# Editing a minibinder against a DUF2591 protein

The target is a DUF2591 domain-containing protein from Burkholderiales.

Target sequence: MKVAELEGALLDYWVARAQEIDGPFARGNYCFIRSGGADVIYSPSGDWARGGPIIEHARIQIVPQDVNHLRWSAYVDEGLKLGAVPVEQYGETPLVAAMRAYVASRFGDNVPDGGI

Starting binder: SPETGFTKRFVAVVEREAAAGRMSSEVAGNILEIFSSYRAVRAEPDPSKGKAKILLYRLKLYMRGQDLSKETVAALEDVYKEGAALLA

Predicted starting complex, target first:
Amino acid sequence: MKVAELEGALLDYWVARAQEIDGPFARGNYCFIRSGGADVIYSPSGDWARGGPIIEHARIQIVPQDVNHLRWSAYVDEGLKLGAVPVEQYGETPLVAAMRAYVASRFGDNVPDGGI
Amino acid sequence: SPETGFTKRFVAVVEREAAAGRMSSEVAGNILEIFSSYRAVRAEPDPSKGKAKILLYRLKLYMRGQDLSKETVAALEDVYKEGAALLA
Repeated sequence: MKVAELEGALLDYWVARAQEIDGPFARGNYCFIRSGGADVIYSPSGDWARGGPIIEHARIQIVPQDVNHLRWSAYVDEGLKLGAVPVEQYGETPLVAAMRAYVASRFGDNVPDGGI
Repeated sequence: SPETGFTKRFVAVVEREAAAGRMSSEVAGNILEIFSSYRAVRAEPDPSKGKAKILLYRLKLYMRGQDLSKETVAALEDVYKEGAALLA
């Protein structure tokens, strides 16, 4: 599955995997993680309280597209080398673009199909 | 093409400044490393202007963060501005 096509619970699942969170799972329209002995909603792609710290830590650059498109691009600088080519992803919101870029920075352009 | 002419001139200026001792081999190597990634992005079948702009900006910041003379920076920036104009 292409990272550029991830959305919703599936995108959030792969963000959890990129964060190395143990045992994320999708149920219905949501991704869940184990926290404090309970399953809690994990939505970094839709909740700034979850996504904001990831953007800060990974230093994700977010750029609005042209005025005629309600799209965002996001960039993650991955290399230890000055010549590292940035990872680039897109989304309909800043969080979606940023979380796709974060997932792609960890796993490349593709993730396993049906890996949930 | 304008892209090919620009890239040859940029490399030539870097090599000239290093050979003259106005730039260390480490600094020249780092500049050429960033520029090589820029060239690779521009050579892709569907080149990303966003990636290319980031790499040129990184190059600009790197050059200005080094202890280079105003003349050396100006020579590099004169050619660099041609590359930036191609991304406009």

All structures and binding effects here are computed, not measured, and may be mistaken.

## I34V+K51R+L55A

With I34V+K51R+L55A, predicted affinity is sharply down from the start. In the starting binder, Ile34 on helix 2 rests against target Leu82, while Lys51 and Leu55 on helix 3 meet target Glu88 and Pro86, respectively. The variant cannot be placed reliably, perhaps because two hydrophobic contacts shrink at once. The starting binder remains the working design.

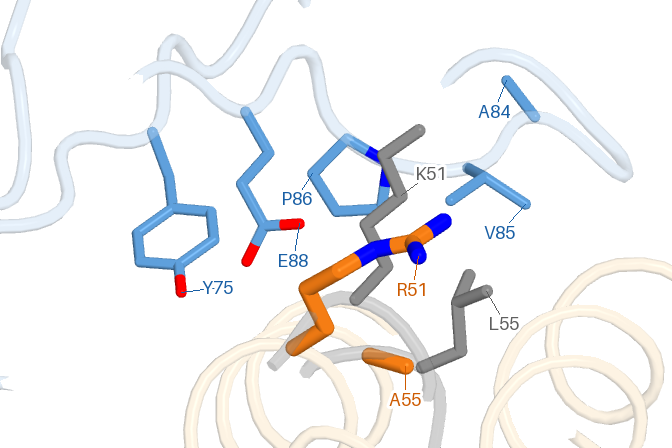
K51R+L55A near target Tyr75, Pro86 and Glu88, with old side chains gray, new ones orange and target residues blue. Throughout, dashed lines are the polar contacts of just the one model drawn; the text counts only contacts that most of the models share.

## E33Y+I34W

For E33Y+I34W, modelled binding deteriorates greatly. Binder Glu33 and Ile34 lie against Gly83 and Leu82 in a target loop. Two aromatic rings may crowd that loop, though the new arrangement is too uncertain to tell.

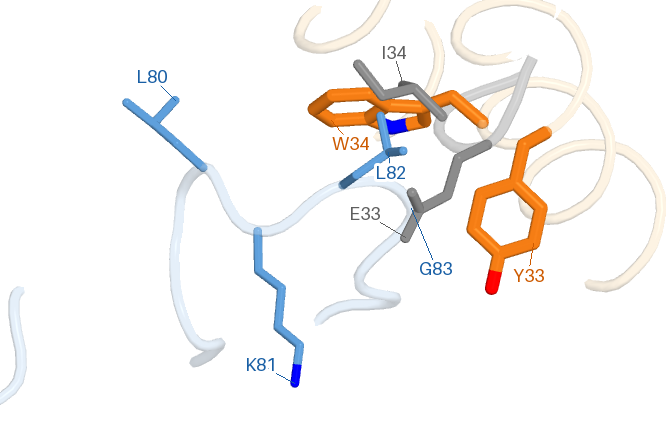
E33Y+I34W beside target Leu80, Lys81, Leu82 and Gly83.

## S48H+I54M+R58Q

The binder with S48H+I54M+R58Q is predicted to fall far short of the working design. Originally, its loop residue Ser48 hydrogen-bonds to target Glu88, and Ile54 touches target Gln61, Tyr75 and Pro86. Arg58, also on helix 3, forms a salt bridge with target Asp77, leans on Leu82 and hydrogen-bonds to the backbone of Leu82 and Ala84. Neutral glutamine cannot keep the salt bridge, which may help explain why no clear complex emerges.

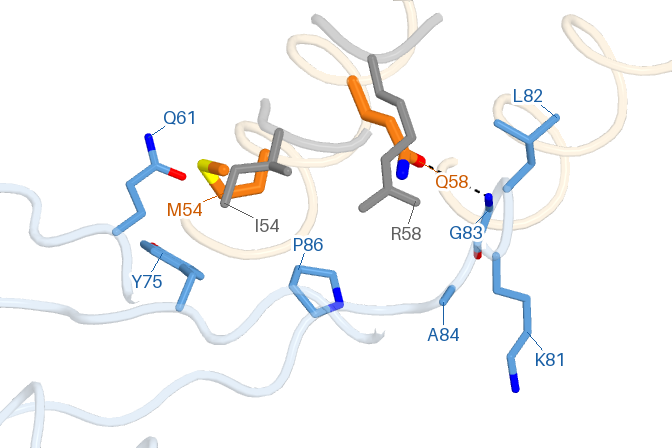
I54M+R58Q with target Gln61, Tyr75, Leu82, Ala84 and Pro86.

## E33A+S37A+D46K

For E33A+S37A+D46K, computed affinity improves. On helix 2, Ala33 only grazes target Gly83, and Ala37 stays against it but gives up serine's hydrogen bond to its backbone. Binder loop position 46 has no lasting contact before or after. Meanwhile, binder Lys51 gains contact with target Tyr75, and Ile54 with target Asp77.

Small, helix-favoring alanines may let the binder settle better, and shedding negative charge may suit a site bearing acidic residues, but the effects cannot be separated. All three edits enter the working design.

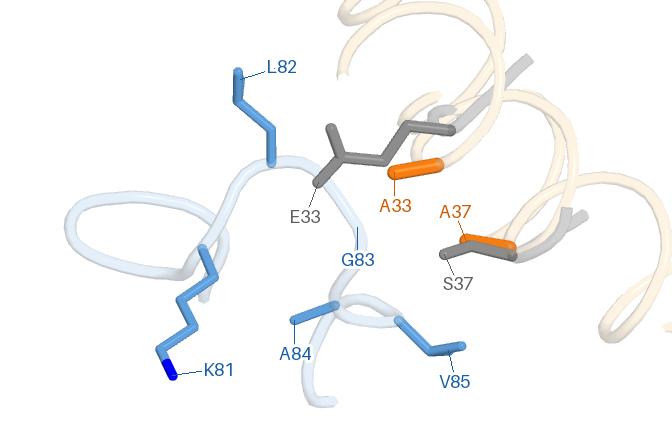
E33A+S37A along the target loop from Lys81 to Val85.

## N30G+K51A

Introducing N30G+K51A severely compromises predicted affinity. Binder Asn30, on helix 2, touches target Leu82, and Lys51 lies across target Tyr75, Val85 and Glu88. Both replacements hardly reach the target, and binder Ile54 loses contact with target Asp77. This trimming seems to remove useful packing.

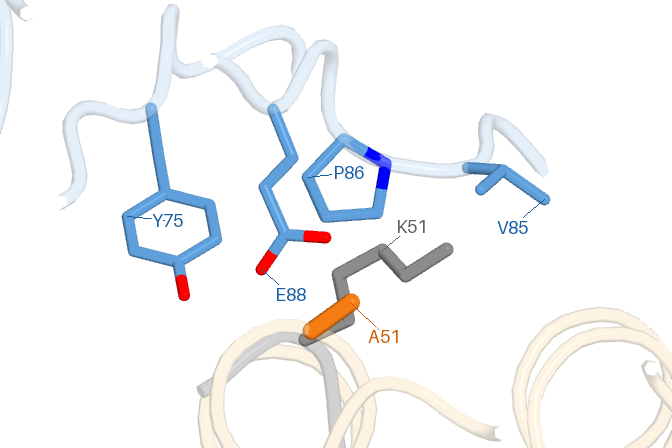
K51A facing target Tyr75, Val85, Pro86 and Glu88.

## K51D+R58Y

With K51D+R58Y, expected affinity drops steeply. Binder Lys51 and Arg58 put positive charges beside target Glu88 and Asp77. The variant has no dependable placement; plausibly aspartate repels Glu88 while tyrosine forfeits the salt bridge.

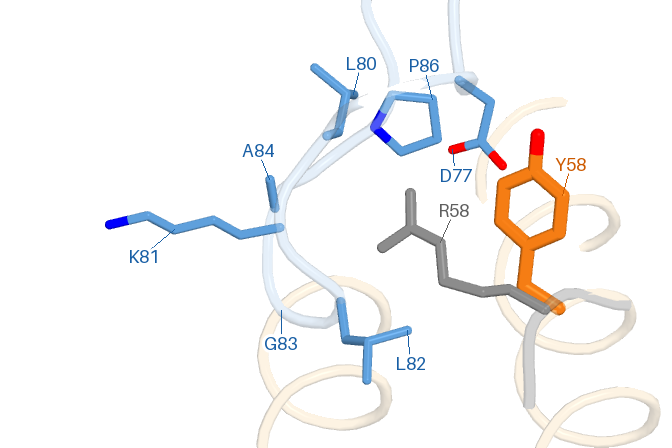
R58Y overlaid on the working design's pose, near target Asp77, Leu82 and Ala84.

## G50E+K53D+I54A

For G50E+K53D+I54A, modelled binding becomes much weaker. On helix 3, Gly50 skims target Tyr75, Lys53 has no stable partner, and Ile54 sits against target Tyr75, Asp77 and Pro86. Added negative charge and lost hydrophobic bulk could both hurt, but the new contacts are unresolved.

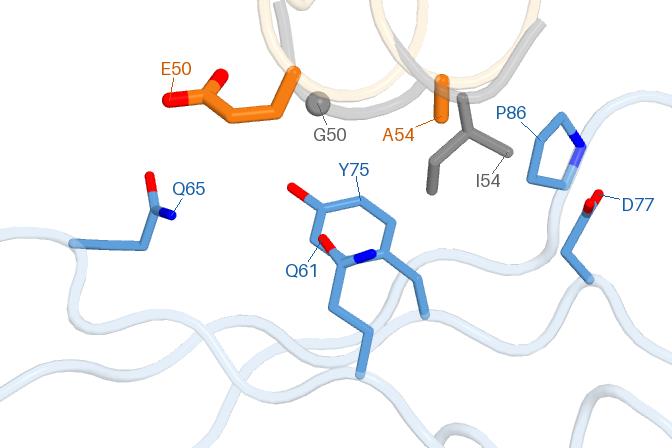
G50E+I54A overlaid on the working design's pose, near target Tyr75, Asp77 and Pro86.

## I54L+L55K+R58K

The I54L+L55K+R58K binder is predicted to underperform the working design by a wide margin. Leu54 keeps isoleucine's partners. Lys55 still touches target Pro86 and takes over Arg58's bonds to target Asp77 and the Leu82 and Ala84 backbone, while Lys58 pairs with target Glu78. Binder Lys51 gains target Pro86, but Tyr62 loses target Leu82. Recreating the polar bonds from another position is apparently not enough.

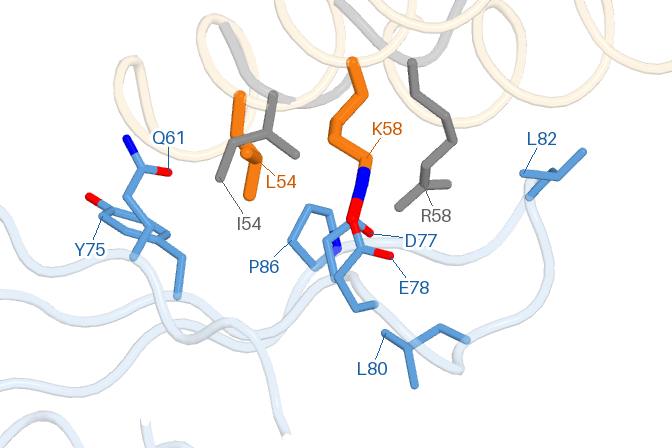
I54L+R58K with target Tyr75, Asp77, Glu78, Leu82 and Pro86.

## S48E+R58V

For S48E+R58V, computed affinity declines heavily. Glutamate brings a like charge to where binder Ser48 bonds with target Glu88, and valine offers none of Arg58's polar side-chain bonds. Either could account for the lack of a convincing complex.

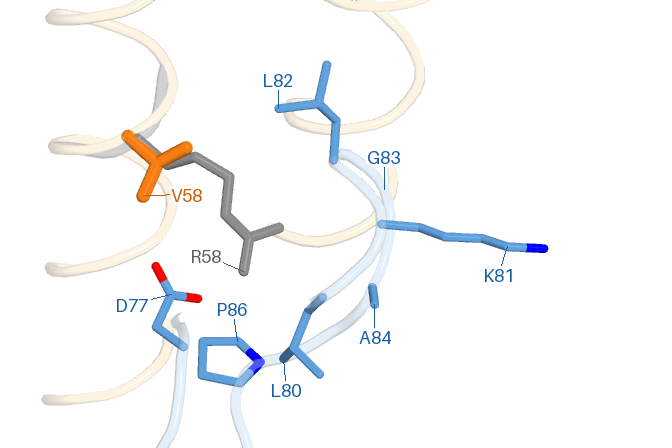
R58V overlaid on the working design's pose, near target Asp77, Leu82 and Ala84.

## A33H+V41W

Introducing A33H+V41W leaves predicted affinity much reduced. On helix 2, Ala33 brushes target Gly83 and Val41 meets target Val85. The variant's position is uncertain, suggesting that this face may lack room for both rings.

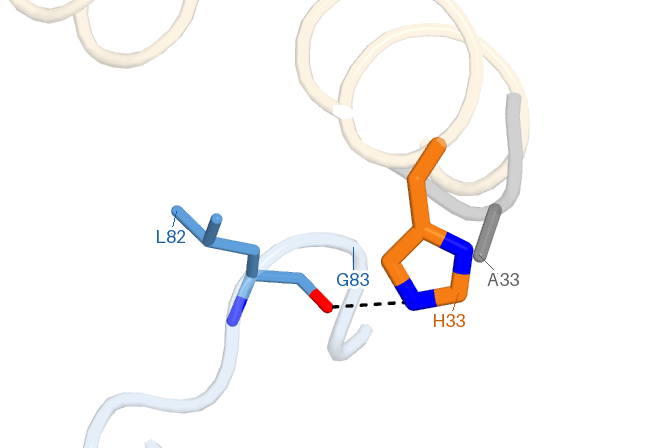
A33H beside target Leu82 and Gly83.

## I54A+R58K

With I54A+R58K, predicted affinity is down. Binder Ala54 keeps target Tyr75 but loses Asp77 and Pro86. Lys58 preserves the salt bridge to target Asp77 and the backbone bond to Leu82, but not the one to Ala84. Binder Lys51 also loses target Tyr75. Retaining the salt bridge from this position may soften the loss, though lysine lacks arginine's broad spread of hydrogen-bond donors.

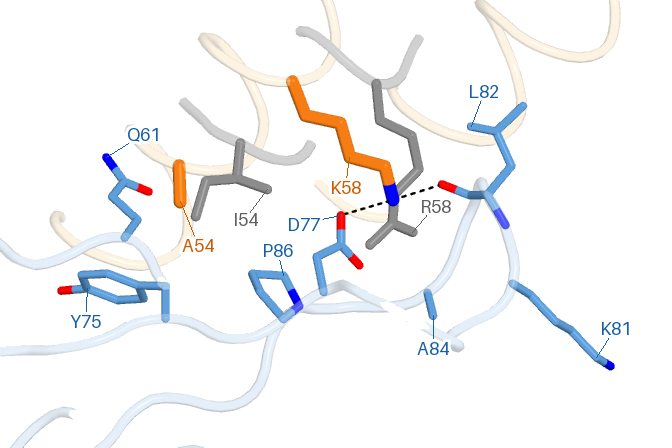
I54A+R58K with target Tyr75, Asp77, Leu82, Ala84 and Pro86.

## I34V+I54R

For I34V+I54R, modelled binding deteriorates severely. Valine shortens the binder side chain facing target Leu82, and arginine puts a long, charged group where Ile54 fits against target Tyr75, Asp77 and Pro86. Poorer hydrophobic packing is a reasonable guess, with no trustworthy structure to confirm it.

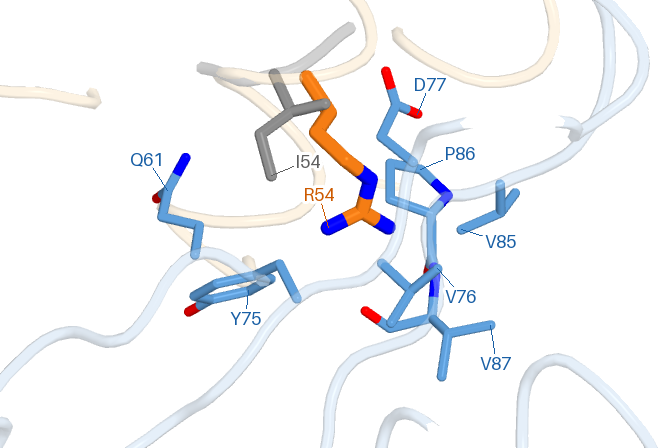
I54R overlaid on the working design's pose, near target Tyr75, Asp77 and Pro86.

## S48R+Y62V

The binder with S48R+Y62V is expected to trail far behind the working design. Its Ser48 normally bonds to target Glu88, and Tyr62 on helix 3 covers target Leu82. Arginine could in principle pair with Glu88, yet no clear binding mode appears. It may be too long, or valine too small to replace the ring.

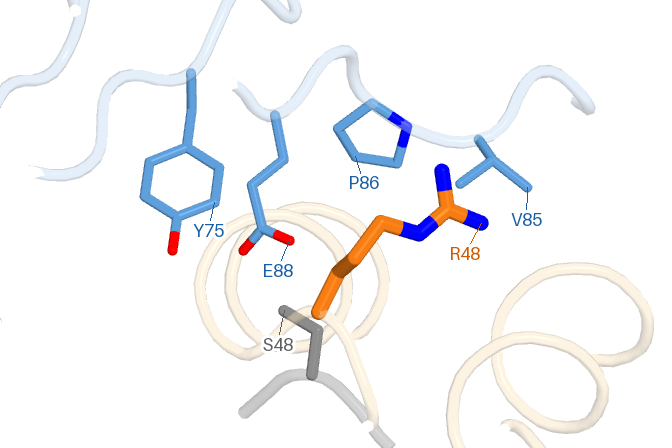
S48R overlaid on the working design's pose, near target Tyr75 and Glu88.

## F6Y+Y80Q

For F6Y+Y80Q, computed affinity rises. Binder positions 6, on helix 1, and 80, on helix 4, make no sustained contact with the target before or after, so contacts do not explain the gain. An effect on the binder's own fold is possible. Both edits join the working design.

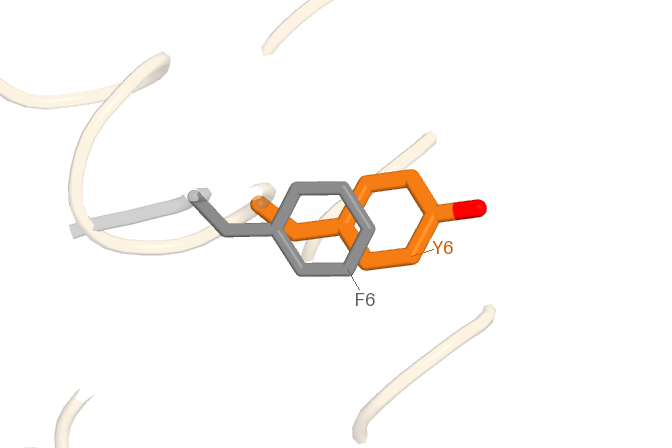
F6Y, with no target residue near enough to draw.

## G5E+M23E+F35M

Introducing G5E+M23E+F35M leaves predicted affinity about the same. These binder positions lie on helix 1, a loop and helix 2, and neither the old nor the new residues steadily engage the target. The edits are not carried forward.

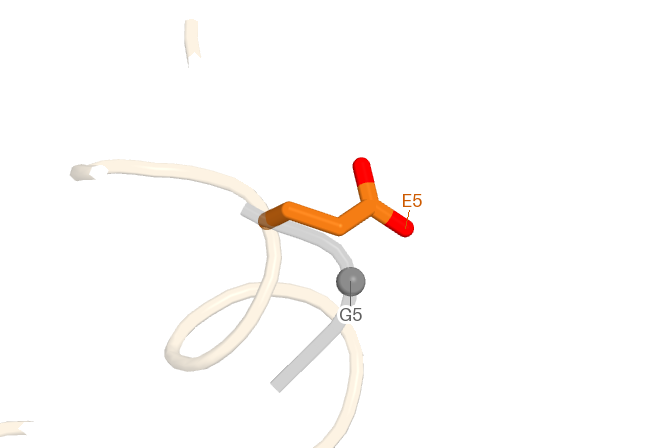
G5E, with no target residue within drawing range.

## A37L+R58Q+Y62F

With A37L+R58Q+Y62F, expected affinity is far lower. Binder Ala37 lightly touches target Gly83, Ala84 and Val85, so leucine may crowd them. Glutamine removes Arg58's charge, and phenylalanine drops the hydroxyl from the ring facing target Leu82. The complex is too uncertain to apportion the loss.

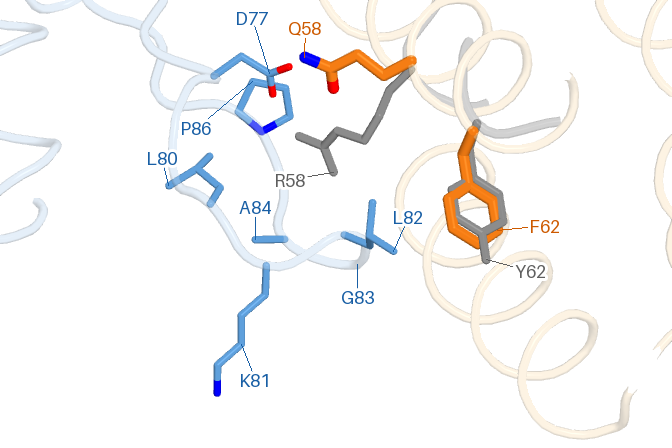
R58Q+Y62F overlaid on the working design's pose, near target Asp77, Leu82 and Ala84.

## N30H+Y62I

For N30H+Y62I, modelled binding weakens greatly. Binder His30 maintains asparagine's contact with target Leu82, but Ile62 scarcely reaches it, and Ile54 loses target Asp77. The missing aromatic ring is a plausible cause, though histidine may contribute.

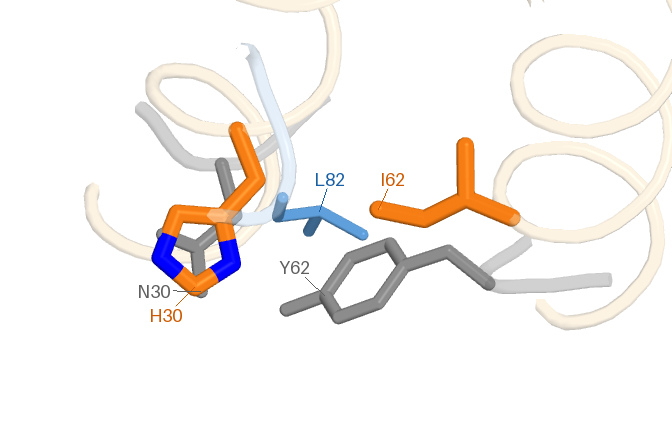
N30H+Y62I around target Leu82.

## K51W+R58I

The K51W+R58I binder is predicted to bind far less well than the working design. There, Lys51 spans target Tyr75, Val85, Pro86 and Glu88, and Arg58 pairs with target Asp77. The variant finds no well-defined fit, perhaps because hydrophobic replacements complement neither acid.

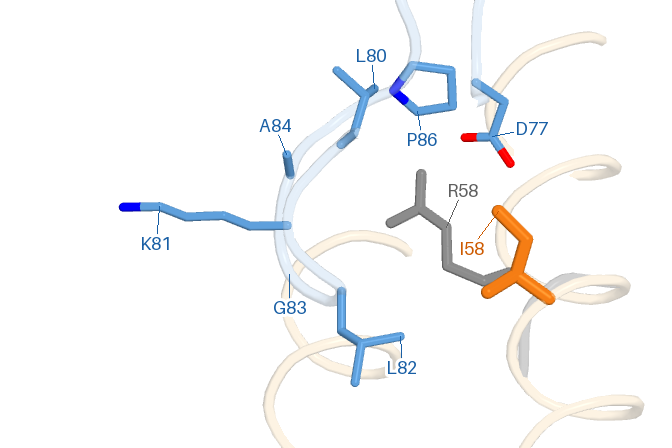
R58I overlaid on the working design's pose, near target Asp77, Leu82 and Ala84.

## A33I+R58N

For A33I+R58N, computed affinity declines sharply. Where binder Ala33 only grazes target Gly83, Ile33 reaches Leu82, and Ala37 now rests more firmly on Gly83. However, Asn58 replaces arginine's whole network with a hydrogen bond to target Asp77, and binder Tyr62 loses target Leu82. The added packing apparently cannot compensate.

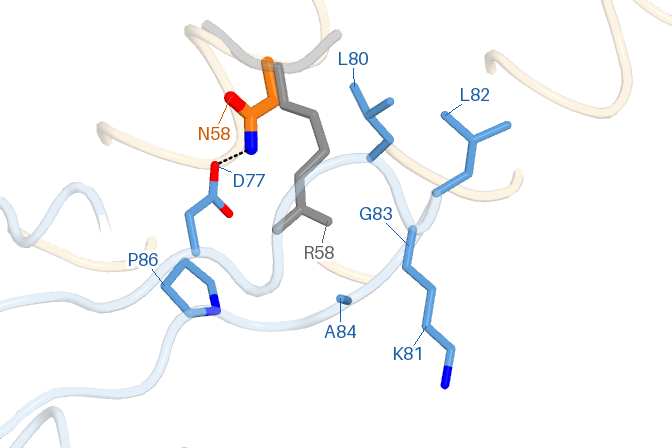
R58N with target Asp77, Leu82, Ala84 and Pro86.

## F6Y+E33A+S37A+D46K+Y80Q

The best design overall combines E33A+S37A+D46K with F6Y+Y80Q, and its predicted binding is far better than that of the start.

Final binder: SPETGYTKRFVAVVEREAAAGRMSSEVAGNILAIFSAYRAVRAEPKPSKGKAKILLYRLKLYMRGQDLSKETVAALEDVQKEGAALLA

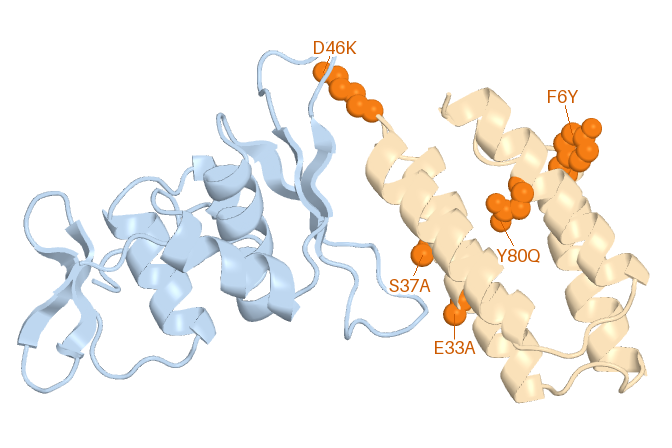
The final complex, with the target pale blue, the binder pale orange and side chains that differ from the start as orange spheres.

## What this target wants from a binder

The predictions favor a binder that grips the target loop from Leu82 to Pro86, along with nearby Tyr75, Asp77 and Glu88. Every design changes several residues, so individual preferences are inferred.

On the binder, arginine is favored at 58, where it joins a salt bridge to backbone hydrogen bonds; every design replacing it fares worse, even with lysine. Asn30, Ile34 and aromatic Tyr62 surround target Leu82. Hydrophobic Val41 meets target Val85, while Ile54 and Leu55 cover target Pro86. Near target Glu88, the models prefer small, polar Ser48 and long, positive Lys51.

Alanine suits binder positions 33 and 37, facing target Gly83, and edits away from the interface can also help. The predictions argue against bulky replacements along that face of helix 2, acidic residues near the target's acids, and trimming the side chains at 51, 54 and 62.